# Tuning a minibinder against an ANTAR domain protein

The target is an ANTAR domain-containing protein from Alphaproteobacteria: MTATLKRILNDLRQAKILVIHPKDEDGAALVDHLRRLGCEVRAAWPPPASIPGDIDTVFVQVGEAPTDAMVSLIEGANAAVVAIVTYESPTSIKAIIDLNAHGVITKPLRQLGVLTQFALARYRYGYEGRLANKVRKLEDTLKGRRTIEKAVKVLVEMNGVDEETAYKLIRDQATSKRVALVSVADGILAAQEAMRTFGFGISAQAGQKQPSGR

The starting design is a 63-residue minibinder: NDEEEREEEEFLRGLLEWLRSLMEDGTDPADLRALAAAFREPIENSDNEDIRREFEEIVAQIQ

In silico complex, binder last:
Amino acid sequence: MTATLKRILNDLRQAKILVIHPKDEDGAALVDHLRRLGCEVRAAWPPPASIPGDIDTVFVQVGEAPTDAMVSLIEGANAAVVAIVTYESPTSIKAIIDLNAHGVITKPLRQLGVLTQFALARYRYGYEGRLANKVRKLEDTLKGRRTIEKAVKVLVEMNGVDEETAYKLIRDQATSKRVALVSVADGILAAQEAMRTFGFGISAQAGQKQPSGR
Amino acid sequence: NDEEEREEEEFLRGLLEWLRSLMEDGTDPADLRALAAAFREPIENSDNEDIRREFEEIVAQIQ
């Protein structure tokens, strides 16, 4: 066994598994197989009201028409989901989709097929999490860029400098204070808002009338 | 990040080694093709050209 395959099997052994399957020979065989791999396995039937927070992998027997309760139970899990189906049919495929299953095993349960879909389901679940994090980071970056762009425009309007110079001013201030660019930009926008509240405006227009009062 | 990419590549290389180990053990070619089909999606999504190329070389060796 090579070092990289051994790492896959060791990662699987770290799994905390809940098996939601009728109490029959197939369910017992699945639980026994997973325990022989070294995994911590709990079994439940009927499906519990909630999935314990320490469970990271769920094997669930899928009927032709899963209840709304089962869909909600699985949707609430922070876990990789392997659906167990007896036959591949349009109804069971719809159930797999509704459960957002990360892996599918078909009866009769074969040890190699179980192990394969177990590993792939955990990989797919992890990939979804990494992708969600990347999207969140990109969204945060876009928000920060928009904030900085607004602050640049404020400096151009107030100080009469070009955008490149305004950006350099923000960067130099961020470096000097050892803070993020967006923090400096937020400060500039907050200062602009305060000035607008007190009635100051940018007097770039020719012919602003002189106040007649004293 | 680099650490997440390294971990992903290690998993994918583990899948390749798994498939090779089963081939060396004399696993039925039909079962090997089913496993290769199951592994294809995560391997094809990889940015690592060497992993994708090695996978296709392994698949080509299945009878």
């Amino acid at each position: 066994m090579t070092a990289t395959l051994k790492r896959i099997l060791n990662d699987l052994r770290q799994a905390k598994i809940l098996v939601i399957h009728p109490k029959d020979e197939d369910g017992a065989a699945l639980v026994d197989h997973l325990r022989r791999l070294g995994c911590e396995v709990r079994a439940a039937w009927p499906p519990p009201a909630s999935i314990p927070g320490d469970i990271d992998t769920v094997f669930v027997q899928v009927g032709e028409a899963p209840t709304d309760a089962m869909v909600s139970l699985i949707e609430g899990a922070n876990a990789a989901v392997v659906a167990i189906v007896t036959y591949e049919s349009p109804t069971s495929i719809k159930a797999i989709i509704d459960l957002n299953a990360h892996g599918v095993i078909t009866k009769p349960l074969r040890q190699l097929g179980v192990l394969t879909q177990f590993a792939l389901a955990r990989y797919r679940y992890g990939y979804e999490g990494r992708l969600a994090n990347k999207v969140r980071k990109l969204e945060d970056t876009l928000k920060g860029r928009r904030t900085i762009e607004k602050a640049v425009k404020v400096l151009v309007e107030m100080n009469g400098v070009d955008e490149e110079t305004a950006y350099k001013l923000i960067r130099d201030q961020a470096t000097s204070k050892r803070v993020a660019l967006v923090s400096v930009a937020d400060g500039i926008l907050a200062a602009q808002e305060a000035m607008r509240t007190f009635g100051f405006g940018i007097s770039a227009q020719a012919g602003q009338k002189q106040p007649s009062g004293r | 990040n680099d650490e997440e990419e390294r971990e992903e590549e290690e998993f994918l290389r583990g899948l390749l080694e798994w498939l090779r180990s089963l081939m060396e053990d004399g696993t039925d070619p039909a079962d090997l093709r089913a496993l290769a089909a199951a592994f294809r999606e995560p391997i094809e999504n990889s940015d690592n050209e060497d992993i994708r190329r090695e996978f296709e070389e392994i698949v080509a060796q299945i009878q």

The site is mostly helical. It joins the target's N-terminal stretch, including Thr4, Leu5 and Ile8, with a later segment running from Arg110 to Arg130, and the binder meets it with its first two helices. Every structure and binding effect here is computed, and none has been measured. Each mutant is made from the running best and compared with it.

## Along the two binder helices

Is Asn45 to Ile predicted to be deleterious to binding? No, it comes out advantageous. Asn45, on the binder's second helix, has no lasting contact with the target, whereas isoleucine rests against target Tyr127. A branched hydrocarbon suits an aromatic ring, so the gain probably comes from burying more nonpolar surface. Ile45 is carried forward.

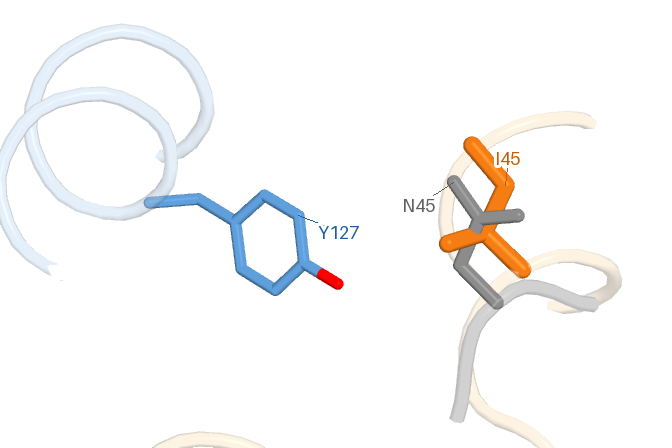
Asn45 to Ile beside target Tyr127, with the old side chain in gray, the new one in orange and the target residue in blue. Throughout, dashed lines are the polar contacts of just the one model drawn; the discussion ignores those that don't recur across predictions.

True or false: Arg13 to Tyr with Glu17 to Asn strengthens binding. False; predicted binding gets far weaker, and the pair is dropped. On the first helix, Arg13 grazes target Thr4, and tyrosine finds no stable partner. Asn17 still touches Thr4 but loses the hydrogen bond that glutamate makes to it. That bond may matter, though the two mutations cannot be judged separately.

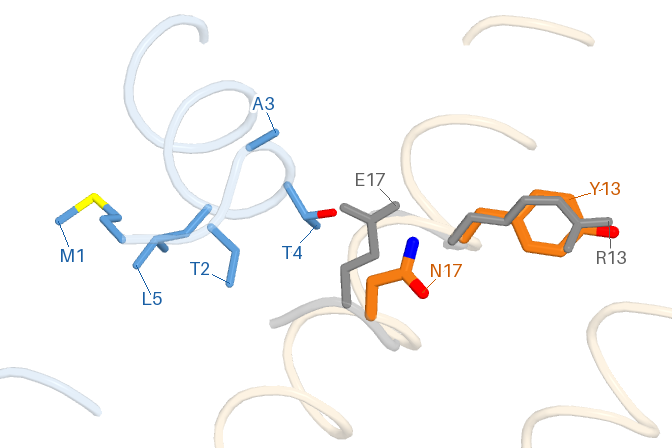
Arg13 to Tyr and Glu17 to Asn, with target residues Met1 through Leu5.

I need a binder at least as good as the running best. Does Phe39 to Leu clear that bar? No, it is predicted to fall far short. Phe39 reaches from the second helix to target Thr116 and Leu120, and with leucine the binder cannot be placed reliably. Leucine is still hydrophobic, which suggests that the ring's size and flat shape are what count.

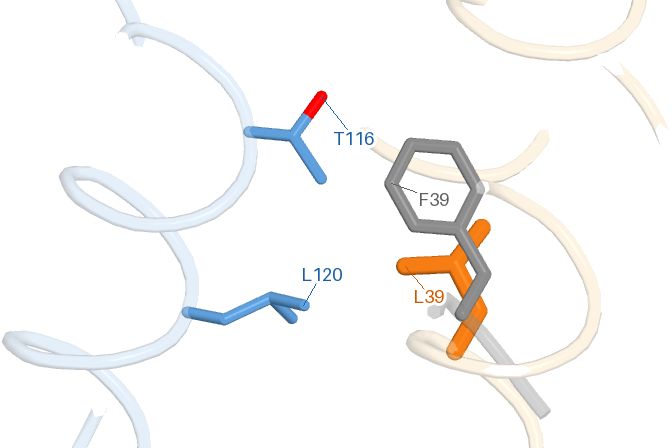
Phe39 to Leu, with target Thr116 and Leu120.

True or false: relative to the running best, Asn1 to Asp with Ala38 to Val would favor binding. False; the pair is expected to disfavor it heavily. Asn1, at the binder's tip, only brushes target Lys134, while Ala38 on the second helix skims target Thr116, Gln117, Leu120 and Arg124. The mutant yields no trustworthy complex. Valine might crowd the interface or suit the helix less well, but neither mutation is tested alone.

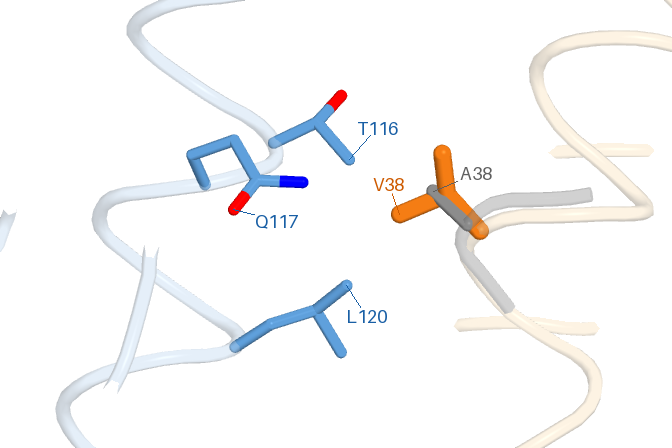
Ala38 to Val, with target Thr116, Gln117 and Leu120.

## The binder's N-terminal end and target Arg130

Is Glu8 to Asp deleterious to binding? No, the prediction is that it helps. Glu8, on the first helix, lies against target Tyr123, Tyr127 and Arg130 and forms a salt bridge with the arginine. Aspartate retains just the Tyr123 contact and the salt bridge. Reduced packing does not explain a gain, although a shorter side chain may give up less freedom in making the same charge pair. Asp8 joins Ile45 in the running best.

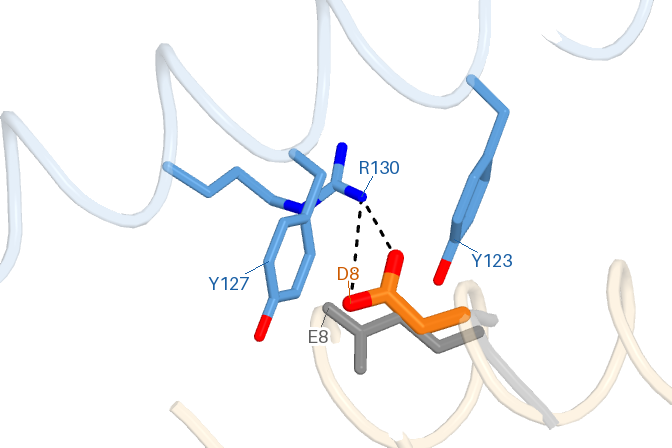
Glu8 to Asp, with target Tyr123, Tyr127 and Arg130.

True or false: Glu7 to Tyr strengthens binding. False; computed binding is essentially unchanged. Glu7, on the first helix, has no regular partner on the target, while tyrosine leans on target Arg130. Aromatic rings often pair well with arginine, but this contact brings no clear benefit, and Glu7 stays.

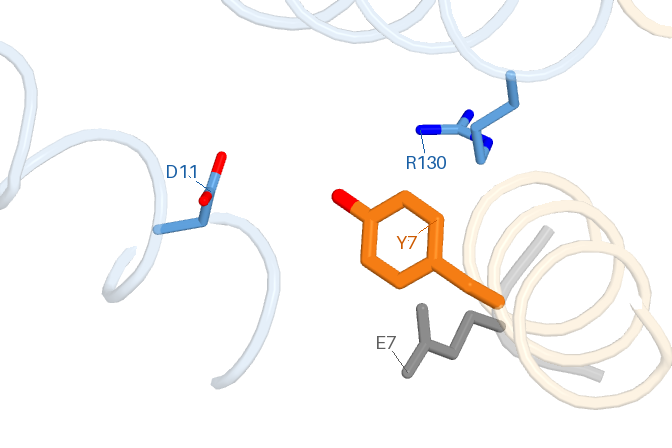
Glu7 to Tyr, with target Asp11 and Arg130.

Does the Asn1 to Trp mutant at least equal the running best? Yes, it roughly matches it in predicted binding. Asparagine's glancing contact with target Lys134 disappears, and tryptophan settles on nothing in its place. A large ring on this terminal loop seems to have little to offer, so it is not adopted.

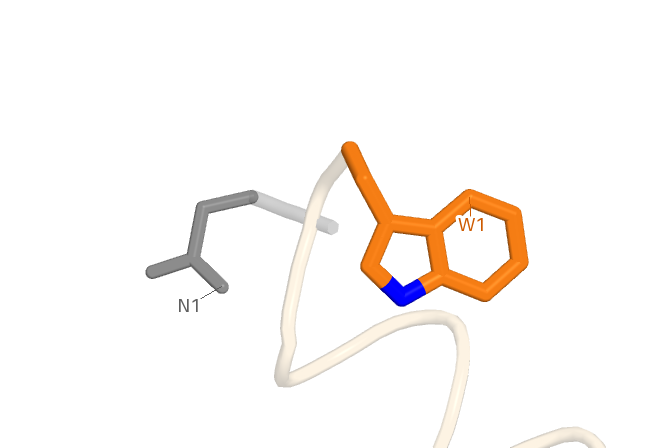
Asn1 to Trp, with the old binder laid onto the new pose and no target residue near enough to draw.

True or false: compared with the running best, Asp8 to Ala would favor binding. False; it is predicted to disfavor it. Alanine cannot form the salt bridge to target Arg130, and it scarcely reaches either that residue or Tyr123. Taken with the glutamate comparison, this suggests that position 8 benefits from a negative charge on a short side chain.

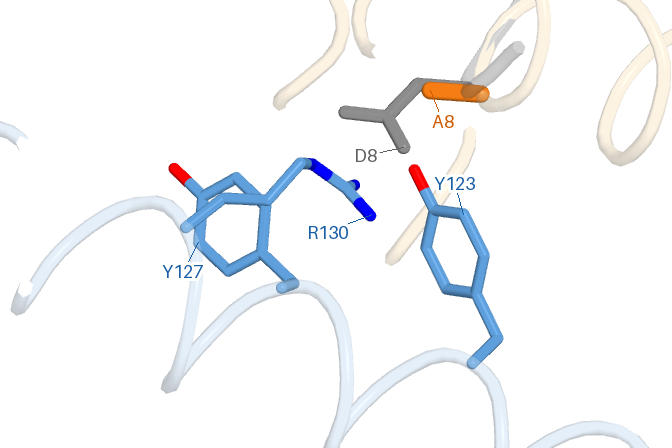
Asp8 to Ala, with target Tyr123, Tyr127 and Arg130.

## The middle of the interface

Is Leu12 to Tyr with Phe39 to Leu deleterious to binding? Yes, severely so in the prediction. In the running best, Leu12 on the first helix sits against target Tyr123, and Phe39 covers target Thr116 and Leu120. No dependable arrangement emerges for the mutant. Leu39 already does badly alone, so this says little about tyrosine at position 12.

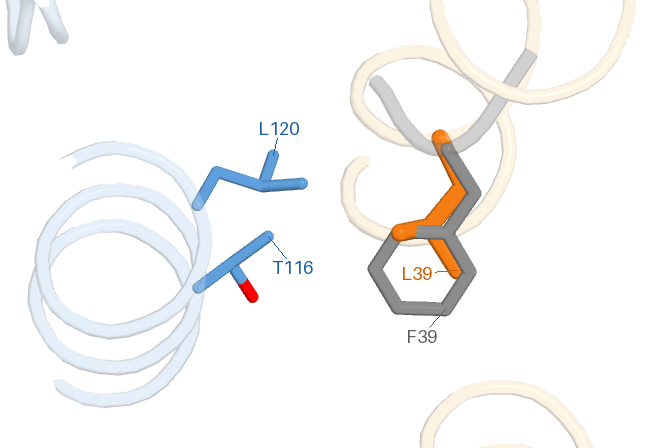
Phe39 to Leu in the double mutant, with target Thr116 and Leu120.

True or false: Leu12 to Glu with Gly14 to Tyr strengthens binding. False; modelled binding is much weaker, and the binder's placement becomes uncertain. Glutamate puts a charge where leucine meets target Tyr123. Tyrosine adds a ring where the first helix, at Gly14, passes lightly over target Thr4 and Ile8. Lost nonpolar contact, crowding or both could be responsible.

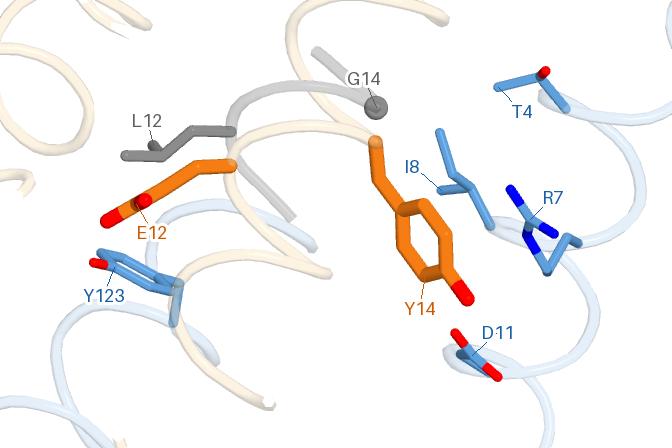
Leu12 to Glu and Gly14 to Tyr, with target Thr4, Arg7, Ile8, Asp11 and Tyr123.

With the running best as the bar, does Gly14 to Trp clear it? No, its predicted binding falls short. Tryptophan reaches much further than glycine, touching target Thr4, Leu5, Ile8 and Ala119, but its neighbors change partners. Binder Glu17 loses its contact with target Thr2 and its hydrogen bond to Thr4, while binder Trp18 trades target Leu5 for Leu112. The extra bulk appears to disturb more than it adds.

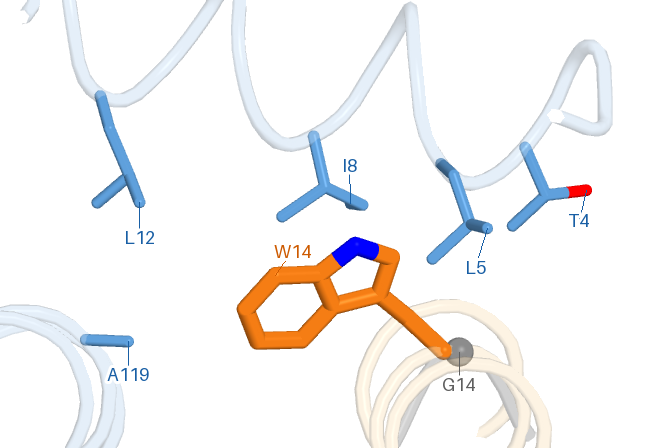
Gly14 to Trp, with the target's Thr4, Leu5, Ile8, Leu12 and Ala119.

True or false: relative to the running best, Glu4 to Lys with Phe39 to Ile would favor binding. False; the computed loss is large. Lys4, on the first helix, touches target Arg130 as glutamate does, but brings like charges together. Ile39 keeps target Leu120 and loses Thr116, while binder Trp18 gains target Leu112. Either mutation could hurt, though the result fits the earlier hint that position 39 needs its ring.

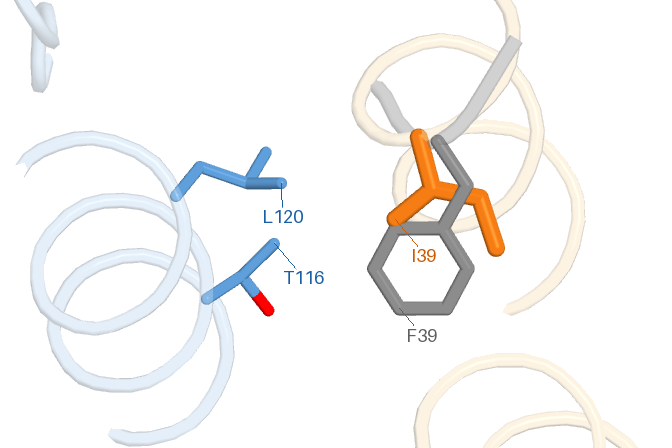
Phe39 to Ile, with target Thr116 and Leu120.

Is Phe11 to Tyr deleterious to binding? Yes, it is predicted to be. Phe11, on the first helix, nestles among target Ile8, Ala119 and Tyr123. Tyrosine keeps Ile8 and Tyr123 and replaces the packing against Ala119 with a hydrogen bond to its backbone. In such nonpolar surroundings, the bond may not repay the cost of stripping water from the hydroxyl.

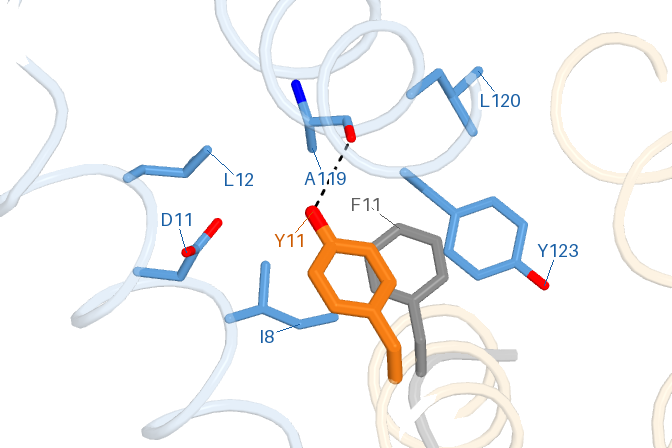
Phe11 to Tyr, with target residues including Ile8, Ala119, Leu120 and Tyr123.

## Around target Leu112 and the target's N-terminus

True or false: Trp18 to Leu with Leu35 to Ala strengthens binding. False; expected binding gets weaker. Trp18, on the first helix, presses against target Leu5 and Leu115, which leucine hardly reaches. On the second helix, Leu35 meets target Leu112, whereas alanine only grazes it and Thr116. Elsewhere, binder Leu12 and Pro42 lose target Tyr123, and binder Glu17 bonds to the backbone of target Leu5 instead of to Thr4. Shrinking both side chains probably loosens the wider fit.

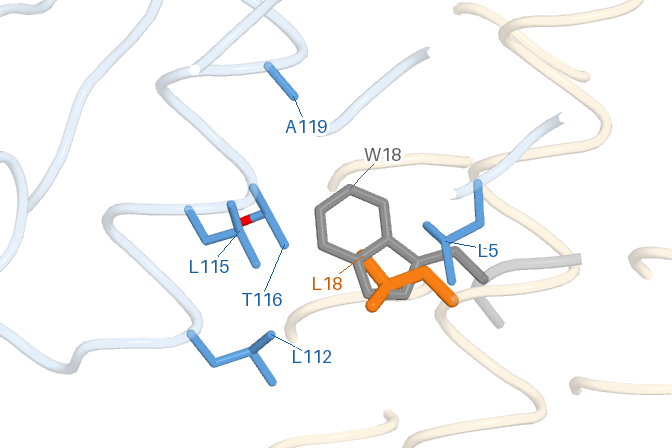
Trp18 to Leu, with target Leu5, Leu112, Leu115, Thr116 and Ala119.

I want a binder no worse than the running best. Does Glu17 to Asp with Leu35 to Gln qualify? Yes, and it is predicted to surpass it. Asp17 preserves the contact with target Thr2 and the hydrogen bond to Thr4, though the hydrogen bond to Thr2 goes. Gln35 still meets target Leu112 and adds both packing and a hydrogen bond with Thr116, while binder Trp18 picks up Leu112. Glutamine plausibly suits this mixed surface, offering carbon atoms to the leucine and an amide to the threonine, but the credit cannot be divided. Both mutations are kept.

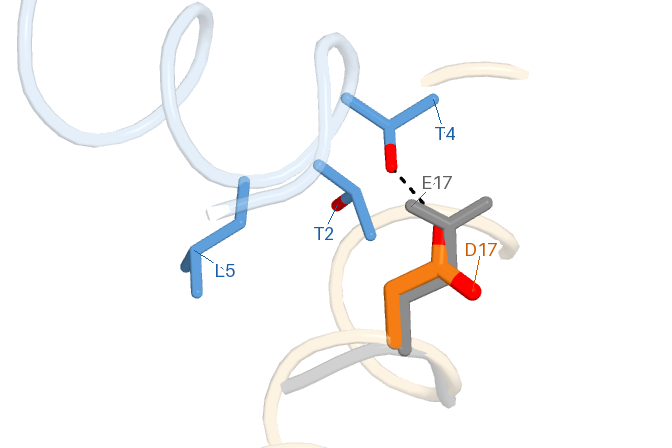
Glu17 to Asp, with target Thr2, Thr4 and Leu5.

## The whole interface

The best design overall carries Glu8 to Asp, Glu17 to Asp, Leu35 to Gln and Asn45 to Ile: NDEEEREDEEFLRGLLDWLRSLMEDGTDPADLRAQAAAFREPIEISDNEDIRREFEEIVAQIQ

It is predicted to bind far better than the starting design, and its interface is modelled with confidence.

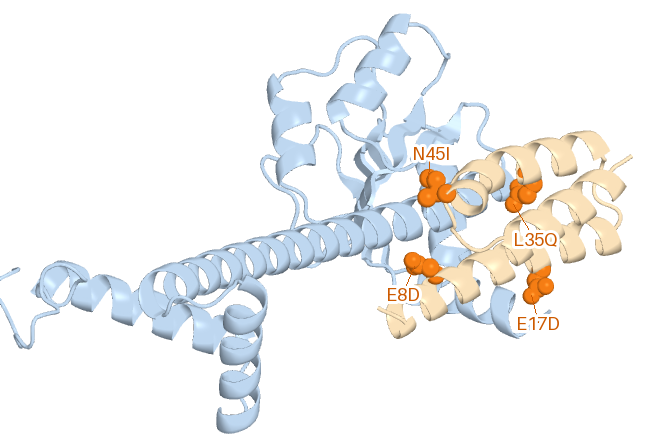
The final complex, with the target in pale blue, the binder in pale orange and the side chains that differ from the start as orange spheres.

The predictions favor a nonpolar center built around aromatic rings: binder Phe39 on target Thr116 and Leu120, Phe11 among target Ile8, Leu120 and Tyr123, and Trp18 across target Leu5, Leu112, Leu115 and Thr116. Binder Leu12, Leu15, Leu22 and Pro42 fill in around them, and Ile45 extends the patch to target Tyr127.

Around that center, they favor well-matched polar groups: the short Asp8 against target Arg130 and, as a pair, Asp17 and Gln35 bonding to target Thr4 and Thr116. Binder Glu10, Asp31 and Glu41 also form salt bridges with target Arg7, Arg110 and Arg124, respectively, though no mutant tests them.

They argue against an aliphatic replacement for Phe39, a hydroxyl on Phe11, bulk at Gly14, alanine at position 8, and shrinking positions 18 and 35 together. Aromatic rings at positions 1 and 7 bring no clear predicted gain. On this target, a new contact seems worth having only if it leaves the surrounding fit intact.